Biochemist: What surface does this nanobody cover on its target, a bacterial dinitrogenase iron-molybdenum cofactor biosynthesis protein?

The target sequence is: MKVIVTSEGKNLDSKVDQRFGRAKYFMLVDTDTMEYQVIDNEAVSQGGGAGVKAAQITIDSGAKVLLTGNVGPNAYEVLKSGGMDIIVGVNGTIREAIQKFKSGELKSEGGPNVASHHGLQ

The starting nanobody is: QVQLQESGGGLVQPGGSLRLSCAASGSTSNIYIMGWYRQVPGKERELVATIHKRGIEYFADSARGRFTISRGNAKNTVYLQMNNLKPEDTAVYYCWSLELGPEPTKTWGQGTQVTVSS

Modelled complex:
Amino acid sequence: MKVIVTSEGKNLDSKVDQRFGRAKYFMLVDTDTMEYQVIDNEAVSQGGGAGVKAAQITIDSGAKVLLTGNVGPNAYEVLKSGGMDIIVGVNGTIREAIQKFKSGELKSEGGPNVASHHGLQ
Amino acid sequence: QVQLQESGGGLVQPGGSLRLSCAASGSTSNIYIMGWYRQVPGKERELVATIHKRGIEYFADSARGRFTISRGNAKNTVYLQMNNLKPEDTAVYYCWSLELGPEPTKTWGQGTQVTVSS
Repeated sequence: MKVIVTSEGKNLDSKVDQRFGRAKYFMLVDTDTMEYQVIDNEAVSQGGGAGVKAAQITIDSGAKVLLTGNVGPNAYEVLKSGGMDIIVGVNGTIREAIQKFKSGELKSEGGPNVASHHGLQ
Repeated sequence: QVQLQESGGGLVQPGGSLRLSCAASGSTSNIYIMGWYRQVPGKERELVATIHKRGIEYFADSARGRFTISRGNAKNTVYLQMNNLKPEDTAVYYCWSLELGPEPTKTWGQGTQVTVSS
């Protein structure tokens, strides 16, 4: 499965970037192999609309799940419209975030119908 | 600049169906996602359904299984087929588009009223 994580750096021991729209990088990780691709966030240099542009970048990556710290309402709407499953409030390293996701810790209530993590922001 | 025109709203009985249409005109070549939001008075607009230019579809939980979204042959028209309508589906439905460009731009239609009366 392809997961995208906002990252402060270019490796799995980097910290999750708490900002979605202005994250330094997106890490596209295959959770089965742990191979990853670093995507520069071109939106970080935008004057306005960074969240919407970042959402476009992450949707186009082919990821099905986003792990990040915070997502604004406009970016959230665009991400959902692109079919992205959004997990917010994620911290620690990229490796730790992926491990928690794979173990079900970040989605302990279950699938898409669990409301406890939806509607954030 | 993109302009969006909705049509197909109206009054319908519970359990009935409506088909909403959204025609995009103007500079439409950069449209990335089109779709539908709805708004009940006093509440924020909520996403209903979208279709990505590559055909990826999204449905809110309230719409999943009851609504379908499709493009017309010209790619500039999007349809929302709403089946098994319920009173809680009553809202103003807005067509929405996201354009790609140097800066991403959202465009909204003027809205069409859908009323499901008991």

Structural biologist: Mainly two helices, one carrying Val52, Gln56, Ile59 and Asp60, the other Asn74, Glu77, Val78 and Ser81, plus neighbouring loops. Numbering is sequential along each chain, with no antibody scheme. Every structure and effect here comes from computational prediction, not measurement.

Biochemist: Each round makes swaps in the baseline, our best binder so far. Does Tyr32 to Val with His52 to Leu disrupt association?

Structural biologist: Yes, association is predicted to suffer, so the baseline stays. Tyr32 in CDR1 hydrogen-bonds to the target's Asp60 and Gln56 backbone, while His52 in CDR2 rests against target Ile59. Valine cannot make those bonds, a plausible cost, but the variant cannot be placed reliably.

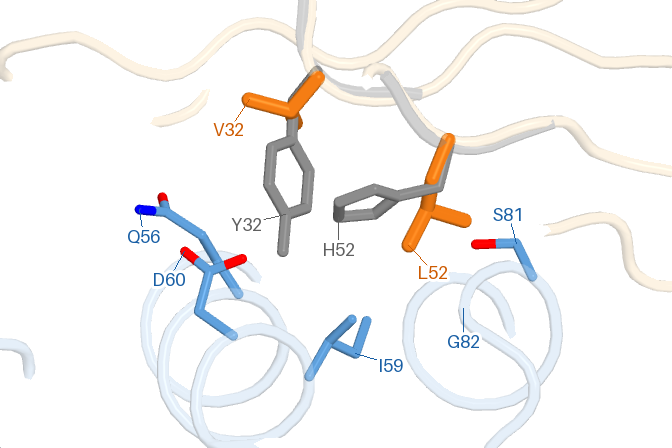
Tyr32 to Val and His52 to Leu are overlaid on the earlier pose, with old side chains gray, new ones orange and target residues, including Gln56, Ile59 and Asp60, blue. Throughout, dashed lines are the polar contacts of just the one model drawn; the text goes by what most predictions agree on, which may be fewer bonds.

Biochemist: Is the variant with Tyr32 to Asn and Leu98 to Phe worse at binding than the baseline?

Structural biologist: Yes, it is predicted to be worse, and is dropped. Asparagine may be too short to replace tyrosine, and phenylalanine may fit poorly where CDR3's Leu98 meets target Val78. The pose is too uncertain to tell.

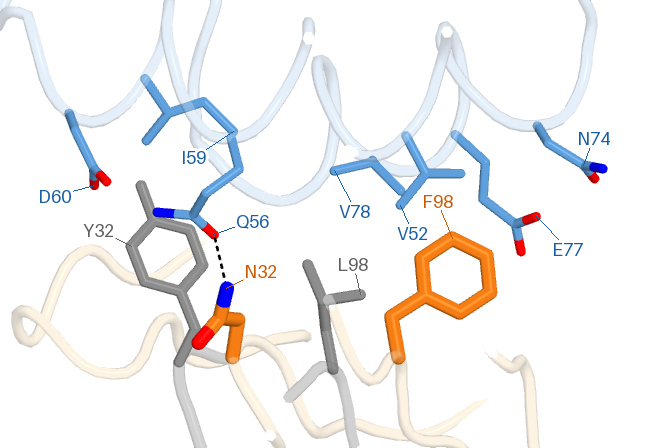
Tyr32 to Asn and Leu98 to Phe appear with target Gln56, Asp60 and Val78.

Biochemist: Will Arg54 to Lys with Tyr58 to Asn let the binder engage more strongly?

Structural biologist: Yes, more strongly in the model, and both enter the baseline. Arg54 only grazes target Asp60, whereas lysine settles against it in a salt bridge. Asn58 keeps tyrosine's contact with target Gly83, and its amide adds hydrogen bonds to the target's Lys64 and Gly82 backbone. Binder Tyr32 and Ile56 also gain contacts with target Ile59 and Asp60, respectively. Either swap could be responsible.

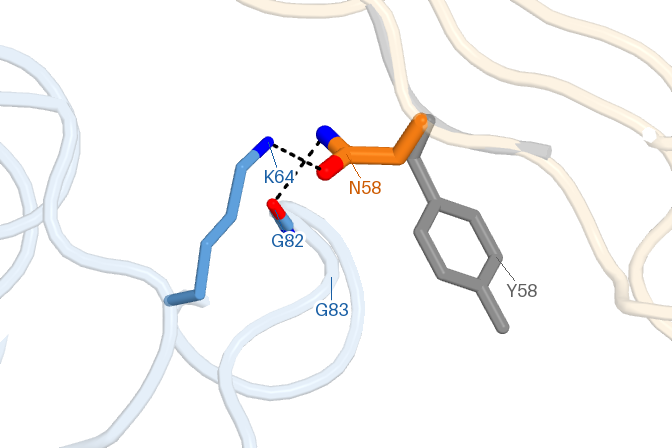
Tyr58 to Asn is shown by target Lys64, Gly82 and Gly83, with the old binder laid onto the new pose.

Biochemist: Should I expect Ile33 to Leu with Pro104 to Leu to boost binding?

Structural biologist: No, expect a decline, so neither is kept. Leu33 retains target Ser81 and adds Gly82, while Leu104 trades proline's contact with target Glu77 for Val52. Elsewhere, binder Lys54 loses its salt bridge, which suggests that the cost spreads beyond the swapped positions.

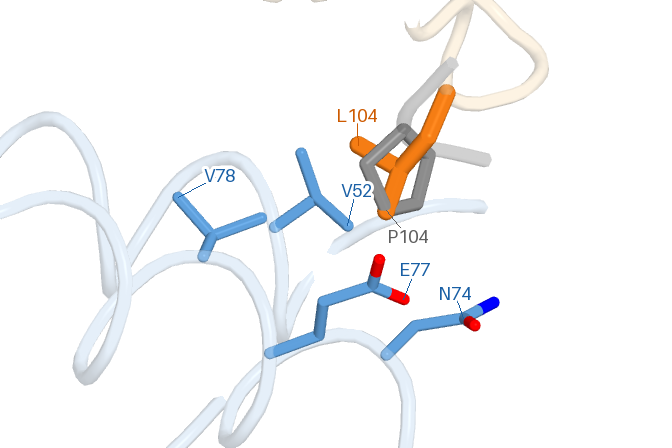
Pro104 to Leu appears among target Val52, Asn74, Glu77 and Val78.

Biochemist: Would Lys106 to Asn leave the nanobody binding any differently?

Structural biologist: No, essentially no differently in the prediction, so Lys106 stays. Its salt bridge to target Glu77 becomes a hydrogen bond, and a neutral donor apparently serves that carboxylate about as well here.

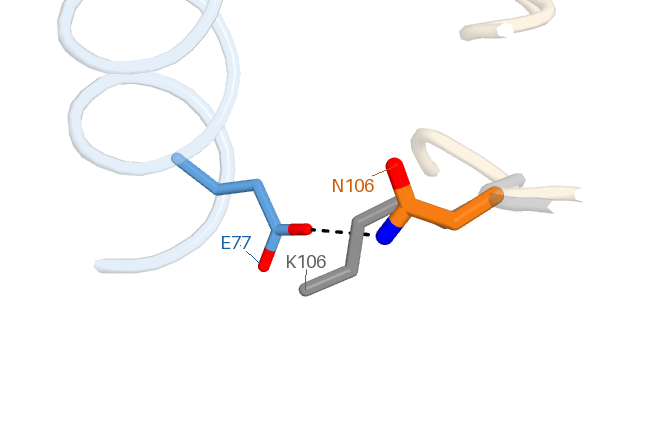
Lys106 to Asn is shown beside target Glu77.

Biochemist: Does His52 to Thr with Glu57 to Thr disrupt association?

Structural biologist: No, predicted association is greatly promoted, and both join the baseline. The contacts don't explain it. His52 lies against target Ile59 and hydrogen-bonds to Asp60, while Thr52 merely brushes Ile59. Glu57 skims target Lys64, and Thr57 has no consistent partner. Less crowding or less negative charge might help, but the swaps aren't tested separately.

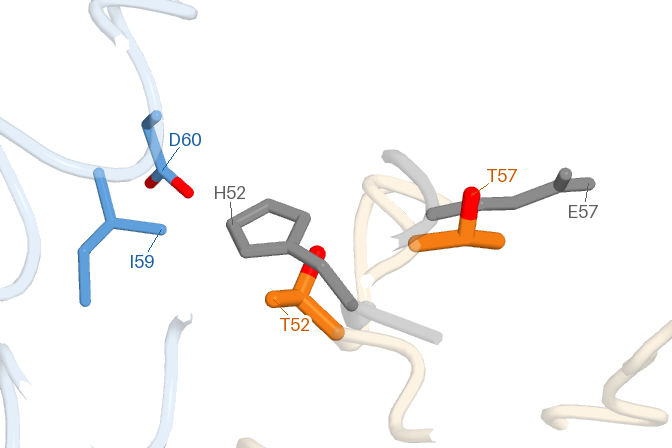
His52 to Thr and Glu57 to Thr appear with target Ile59 and Asp60.

Biochemist: Is the variant with Leu98 to Val and Gly101 to Gln a worse binder than this baseline?

Structural biologist: Yes, it is computed to be worse, and is set aside. Leu98 reaches target Val78, but the shorter valine only grazes Ser81, so lost hydrophobic contact is a likely cause. Gln101 also gives up glycine's faint touch on target Val52.

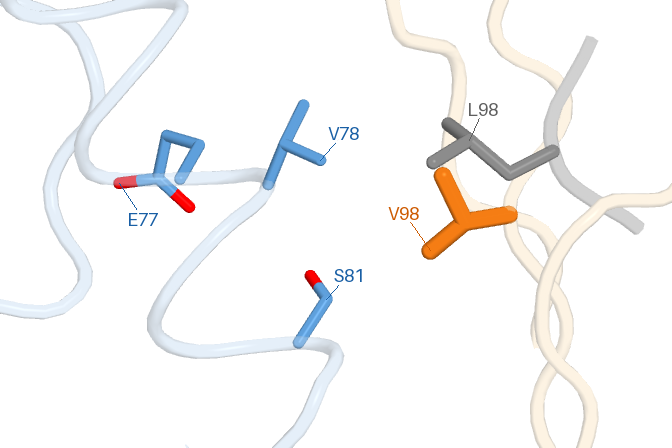
Leu98 to Val is shown near target Glu77, Val78 and Ser81.

Biochemist: Will Lys54 to Tyr with Ile56 to Asn make it engage more strongly?

Structural biologist: No, less strongly by prediction, so the baseline holds. Tyr54 still meets target Asp60 but has no positive charge to complement it. Ile56 leans on that same aspartate, whereas Asn56 hardly reaches it or target Ile59. Either loss could matter.

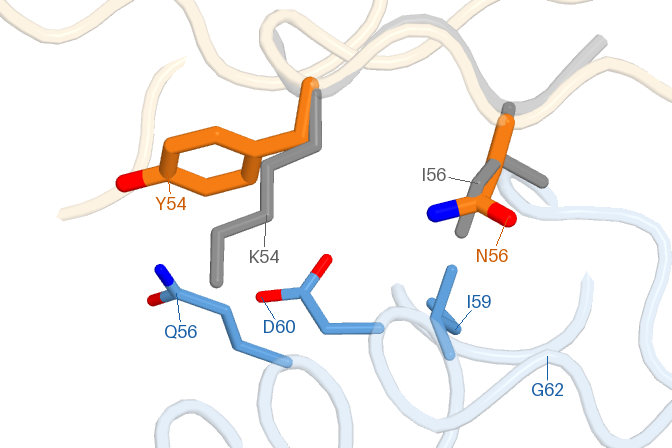
Lys54 to Tyr and Ile56 to Asn appear with target Gln56, Ile59 and Asp60.

Biochemist: Should I expect a boost from Tyr32 to Val with Glu103 to Asp?

Structural biologist: No, expect a steep decline, and both are discarded. Tyr32 spans target Gln56, Ile59 and Asp60, hydrogen-bonding to the last, while valine reaches only Gln56. Binder Ile33 and Leu100 lose contacts too, so the ring may help seat the wider interface. Asp103 hydrogen-bonds to target Asn74, where glutamate simply rests, but this and new bonds from CDR2 apparently cannot compensate.

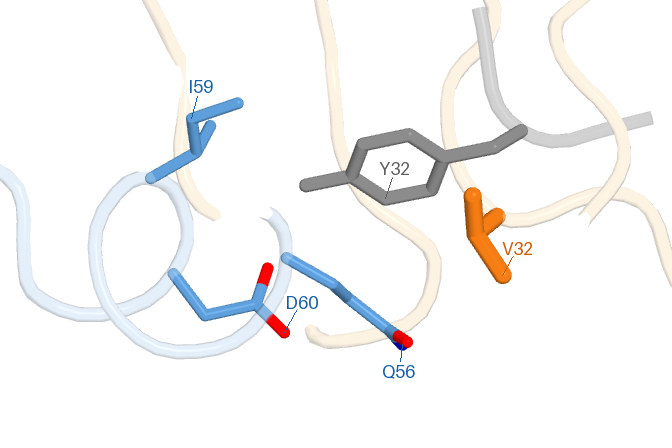
Tyr32 to Val is shown against target Gln56, Ile59 and Asp60.

Biochemist: Would Leu100 to Phe alone make it bind any differently?

Structural biologist: Yes, far more weakly in the model, so leucine stays. It bridges both target helices through Val52, Gln56 and Val78. Phenylalanine keeps only Val52, and binder Tyr32 loses target Ile59. Both side chains are hydrophobic, so shape seems decisive, with a branched chain fitting where a flat ring does not.

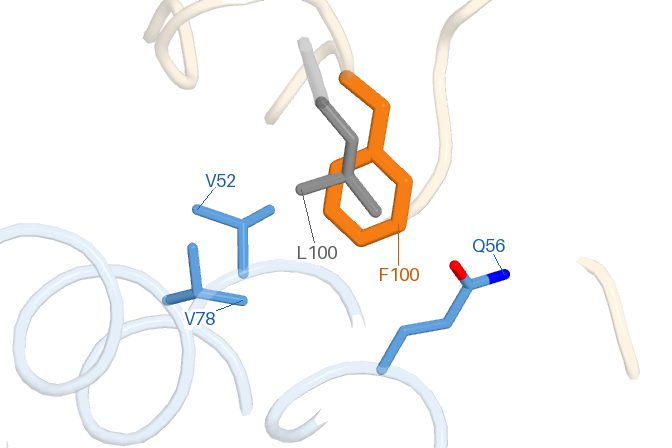
Leu100 to Phe appears among target Val52, Gln56 and Val78.

Biochemist: Does Leu98 to Glu with Glu103 to Met disrupt association?

Structural biologist: Yes, severe disruption is predicted, and neither carries forward. The original residues touch target Val78 and Asn74, respectively. A carboxylate beside nonpolar Val78 would probably be costly, but without a trustworthy pose the new contacts are unknown.

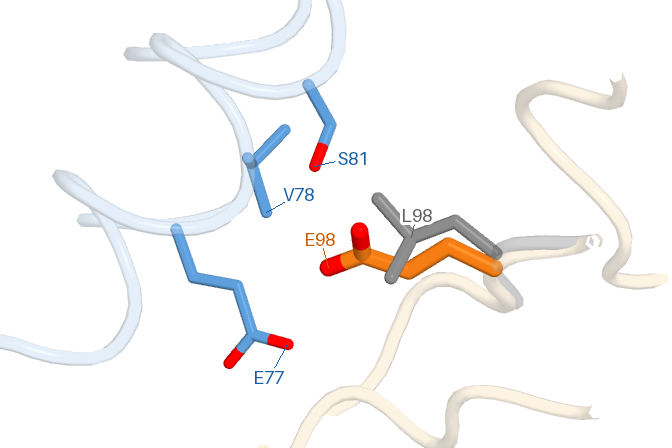
Leu98 to Glu is overlaid on the earlier pose near target Glu77, Val78 and Ser81.

Biochemist: Is binding worse with Tyr32 to Arg and Thr50 to Gly?

Structural biologist: Yes, predicted binding is far worse, so both are dropped. Arginine might seem a natural partner for target Asp60, yet of tyrosine's contacts it keeps only Gln56. Gly50 loses threonine's light touch on target Ser81, and binder Ile33 loses that serine too. Positive charge seems a poor substitute for the ring, though the glycine may contribute.

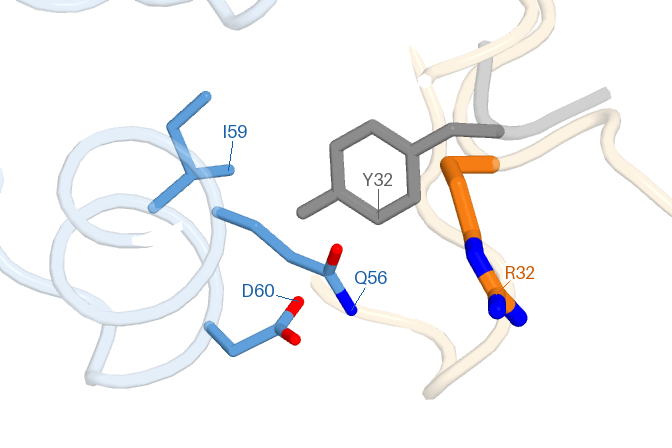
Tyr32 to Arg is shown with target Gln56, Ile59 and Asp60.

Biochemist: Will Lys54 to Arg with Asn58 to Lys strengthen engagement?

Structural biologist: No, modelled engagement weakens, and the baseline stands. Arg54 still meets target Asp60. Lys58 keeps target Gly83 and adds a hydrogen bond to the Ala63 backbone, but binder Ile56 comes off Asp60. Putting a positive charge near target Lys64 may also be unfavourable.

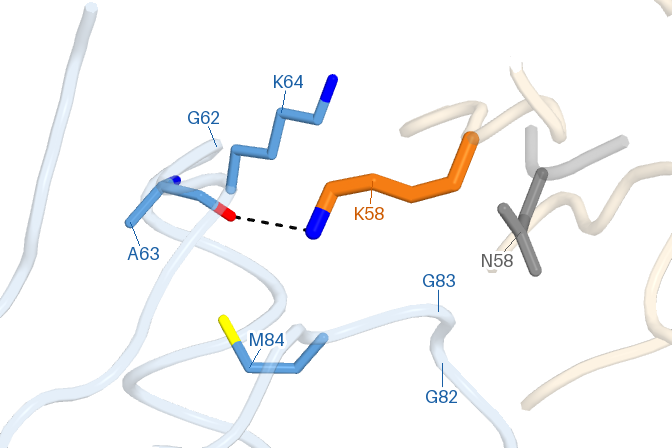
Asn58 to Lys appears by target Ala63, Lys64 and Gly83.

Biochemist: Should I expect Asn58 to Lys to boost binding when paired with Leu98 to Val?

Structural biologist: No, expect a decline, so neither is adopted. Lys58 again bonds to the target's Ala63 backbone, and Val98 again falls short of target Val78. Each has appeared in another losing pair, so I can't divide the blame.

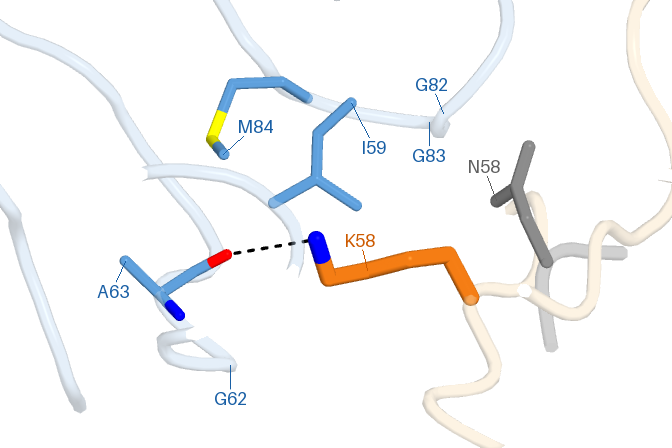
Asn58 to Lys is shown with target Ile59, Ala63 and Gly83.

Biochemist: Would Leu98 to Phe with Gly101 to Asn change how it binds?

Structural biologist: Yes, it is predicted to bind much more weakly, and both are left behind. Phe98 retains target Val78 and adds Glu77, but binder Pro104 loses Val78, as though the ring crowds it out. Asn101 loses glycine's slight contact with target Val52 and might also restrict the loop's backbone.

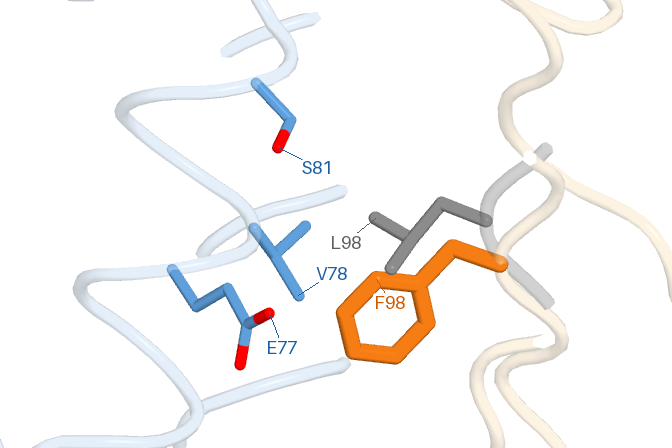
Leu98 to Phe appears beside target Glu77, Val78 and Ser81.

Biochemist: Does Leu100 to Gln with Pro104 to Gln disrupt association?

Structural biologist: Yes, computed association falls sharply, so the baseline stays. Leucine and proline both cover target Val52 and Val78. Gln100 only skims target Gln56, while Gln104 hydrogen-bonds to it and keeps Val52 but leaves Asn74, Glu77 and Val78. The whole binder shifts. Polar amides probably suit this hydrophobic patch poorly.

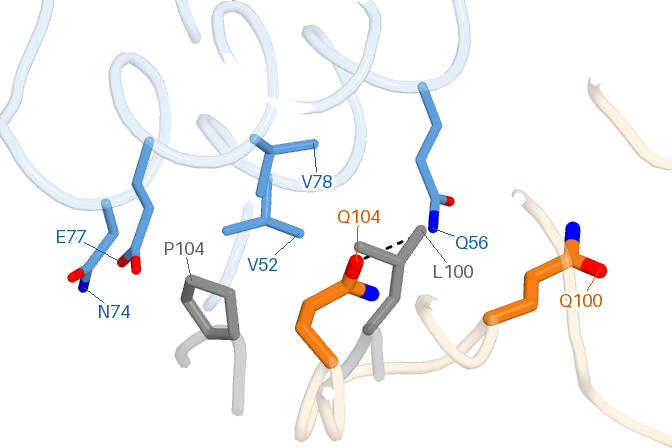
Leu100 to Gln and Pro104 to Gln are shown among target Val52, Gln56, Asn74, Glu77 and Val78.

Biochemist: Is the variant with Lys54 to Arg and Asn58 to Tyr worse than the baseline?

Structural biologist: No, it is predicted to be equivalent, so Lys54 and Asn58 remain. Contacts with target Asp60 and Gly83 persist. This restores the starting pair, so the earlier gain from replacing it seems to depend on its neighbours. It also points to Lys58 as the liability when that residue accompanies Arg54.

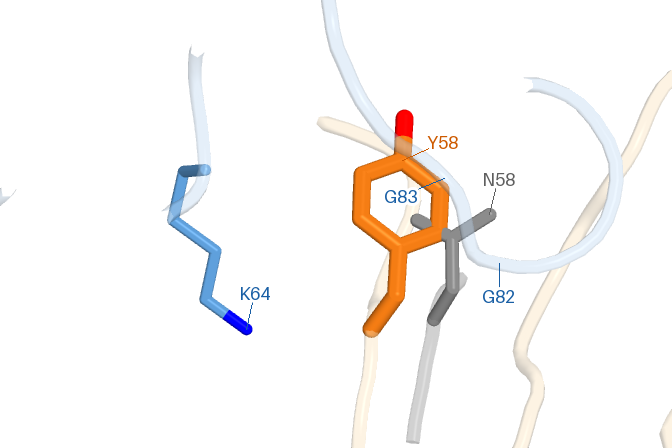
Asn58 to Tyr appears near target Lys64, Gly82 and Gly83.

Biochemist: Will Lys106 to Asn let the present baseline engage more strongly?

Structural biologist: Yes, more strongly in the prediction, and it is kept. Again a hydrogen bond replaces the salt bridge to target Glu77, and binder Ile56 loses its contact with target Asp60. Those changes don't explain a gain. The same swap is neutral before the binder acquires Thr52 and Thr57, so its value appears to depend on that background.

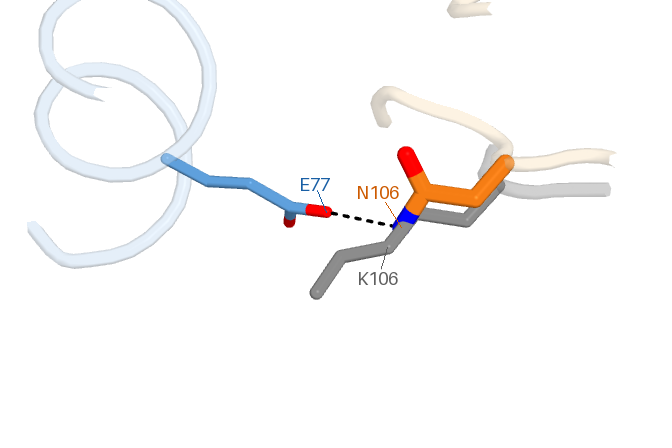
Lys106 to Asn is shown with target Glu77.

Biochemist: Which design is best overall?

Structural biologist: The one carrying His52 to Thr, Arg54 to Lys, Glu57 to Thr, Tyr58 to Asn and Lys106 to Asn. Its predicted binding is far better than the start's, and its interface is confidently modelled.

Its sequence is: QVQLQESGGGLVQPGGSLRLSCAASGSTSNIYIMGWYRQVPGKERELVATITKKGITNFADSARGRFTISRGNAKNTVYLQMNNLKPEDTAVYYCWSLELGPEPTNTWGQGTQVTVSS

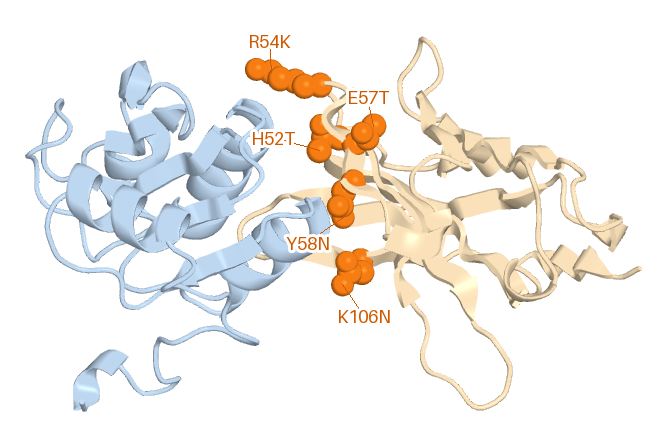
The whole final complex shows the target in pale blue, the binder in pale orange and side chains that differ from the start as orange spheres.

Biochemist: So what does this target want from a binder?

Structural biologist: The predictions favour a closely fitted nonpolar centre: binder Leu100 bridging the helices, Leu98 and Pro104 on target Val78, and Ile33 and Trp96 against target Ser81. They also favour tyrosine at binder position 32, offering both a broad ring and hydrogen bonds to target Gln56 and Asp60.

Around the edge, they favour threonines at binder positions 52 and 57, the latter bonding through its backbone to target Lys64, and alongside them Asn106 facing target Glu77. Binder positions 54 and 58 accept lysine with asparagine or arginine with tyrosine, keeping a positive charge by target Asp60 and a neutral residue by Gly83.

They discourage replacing the binder's Tyr32 or Pro104, putting rings or polar groups at 98 or 100, shortening Leu98, and placing lysine at 58. Most of those warnings rest on paired swaps, with only Leu100 to Phe tested alone.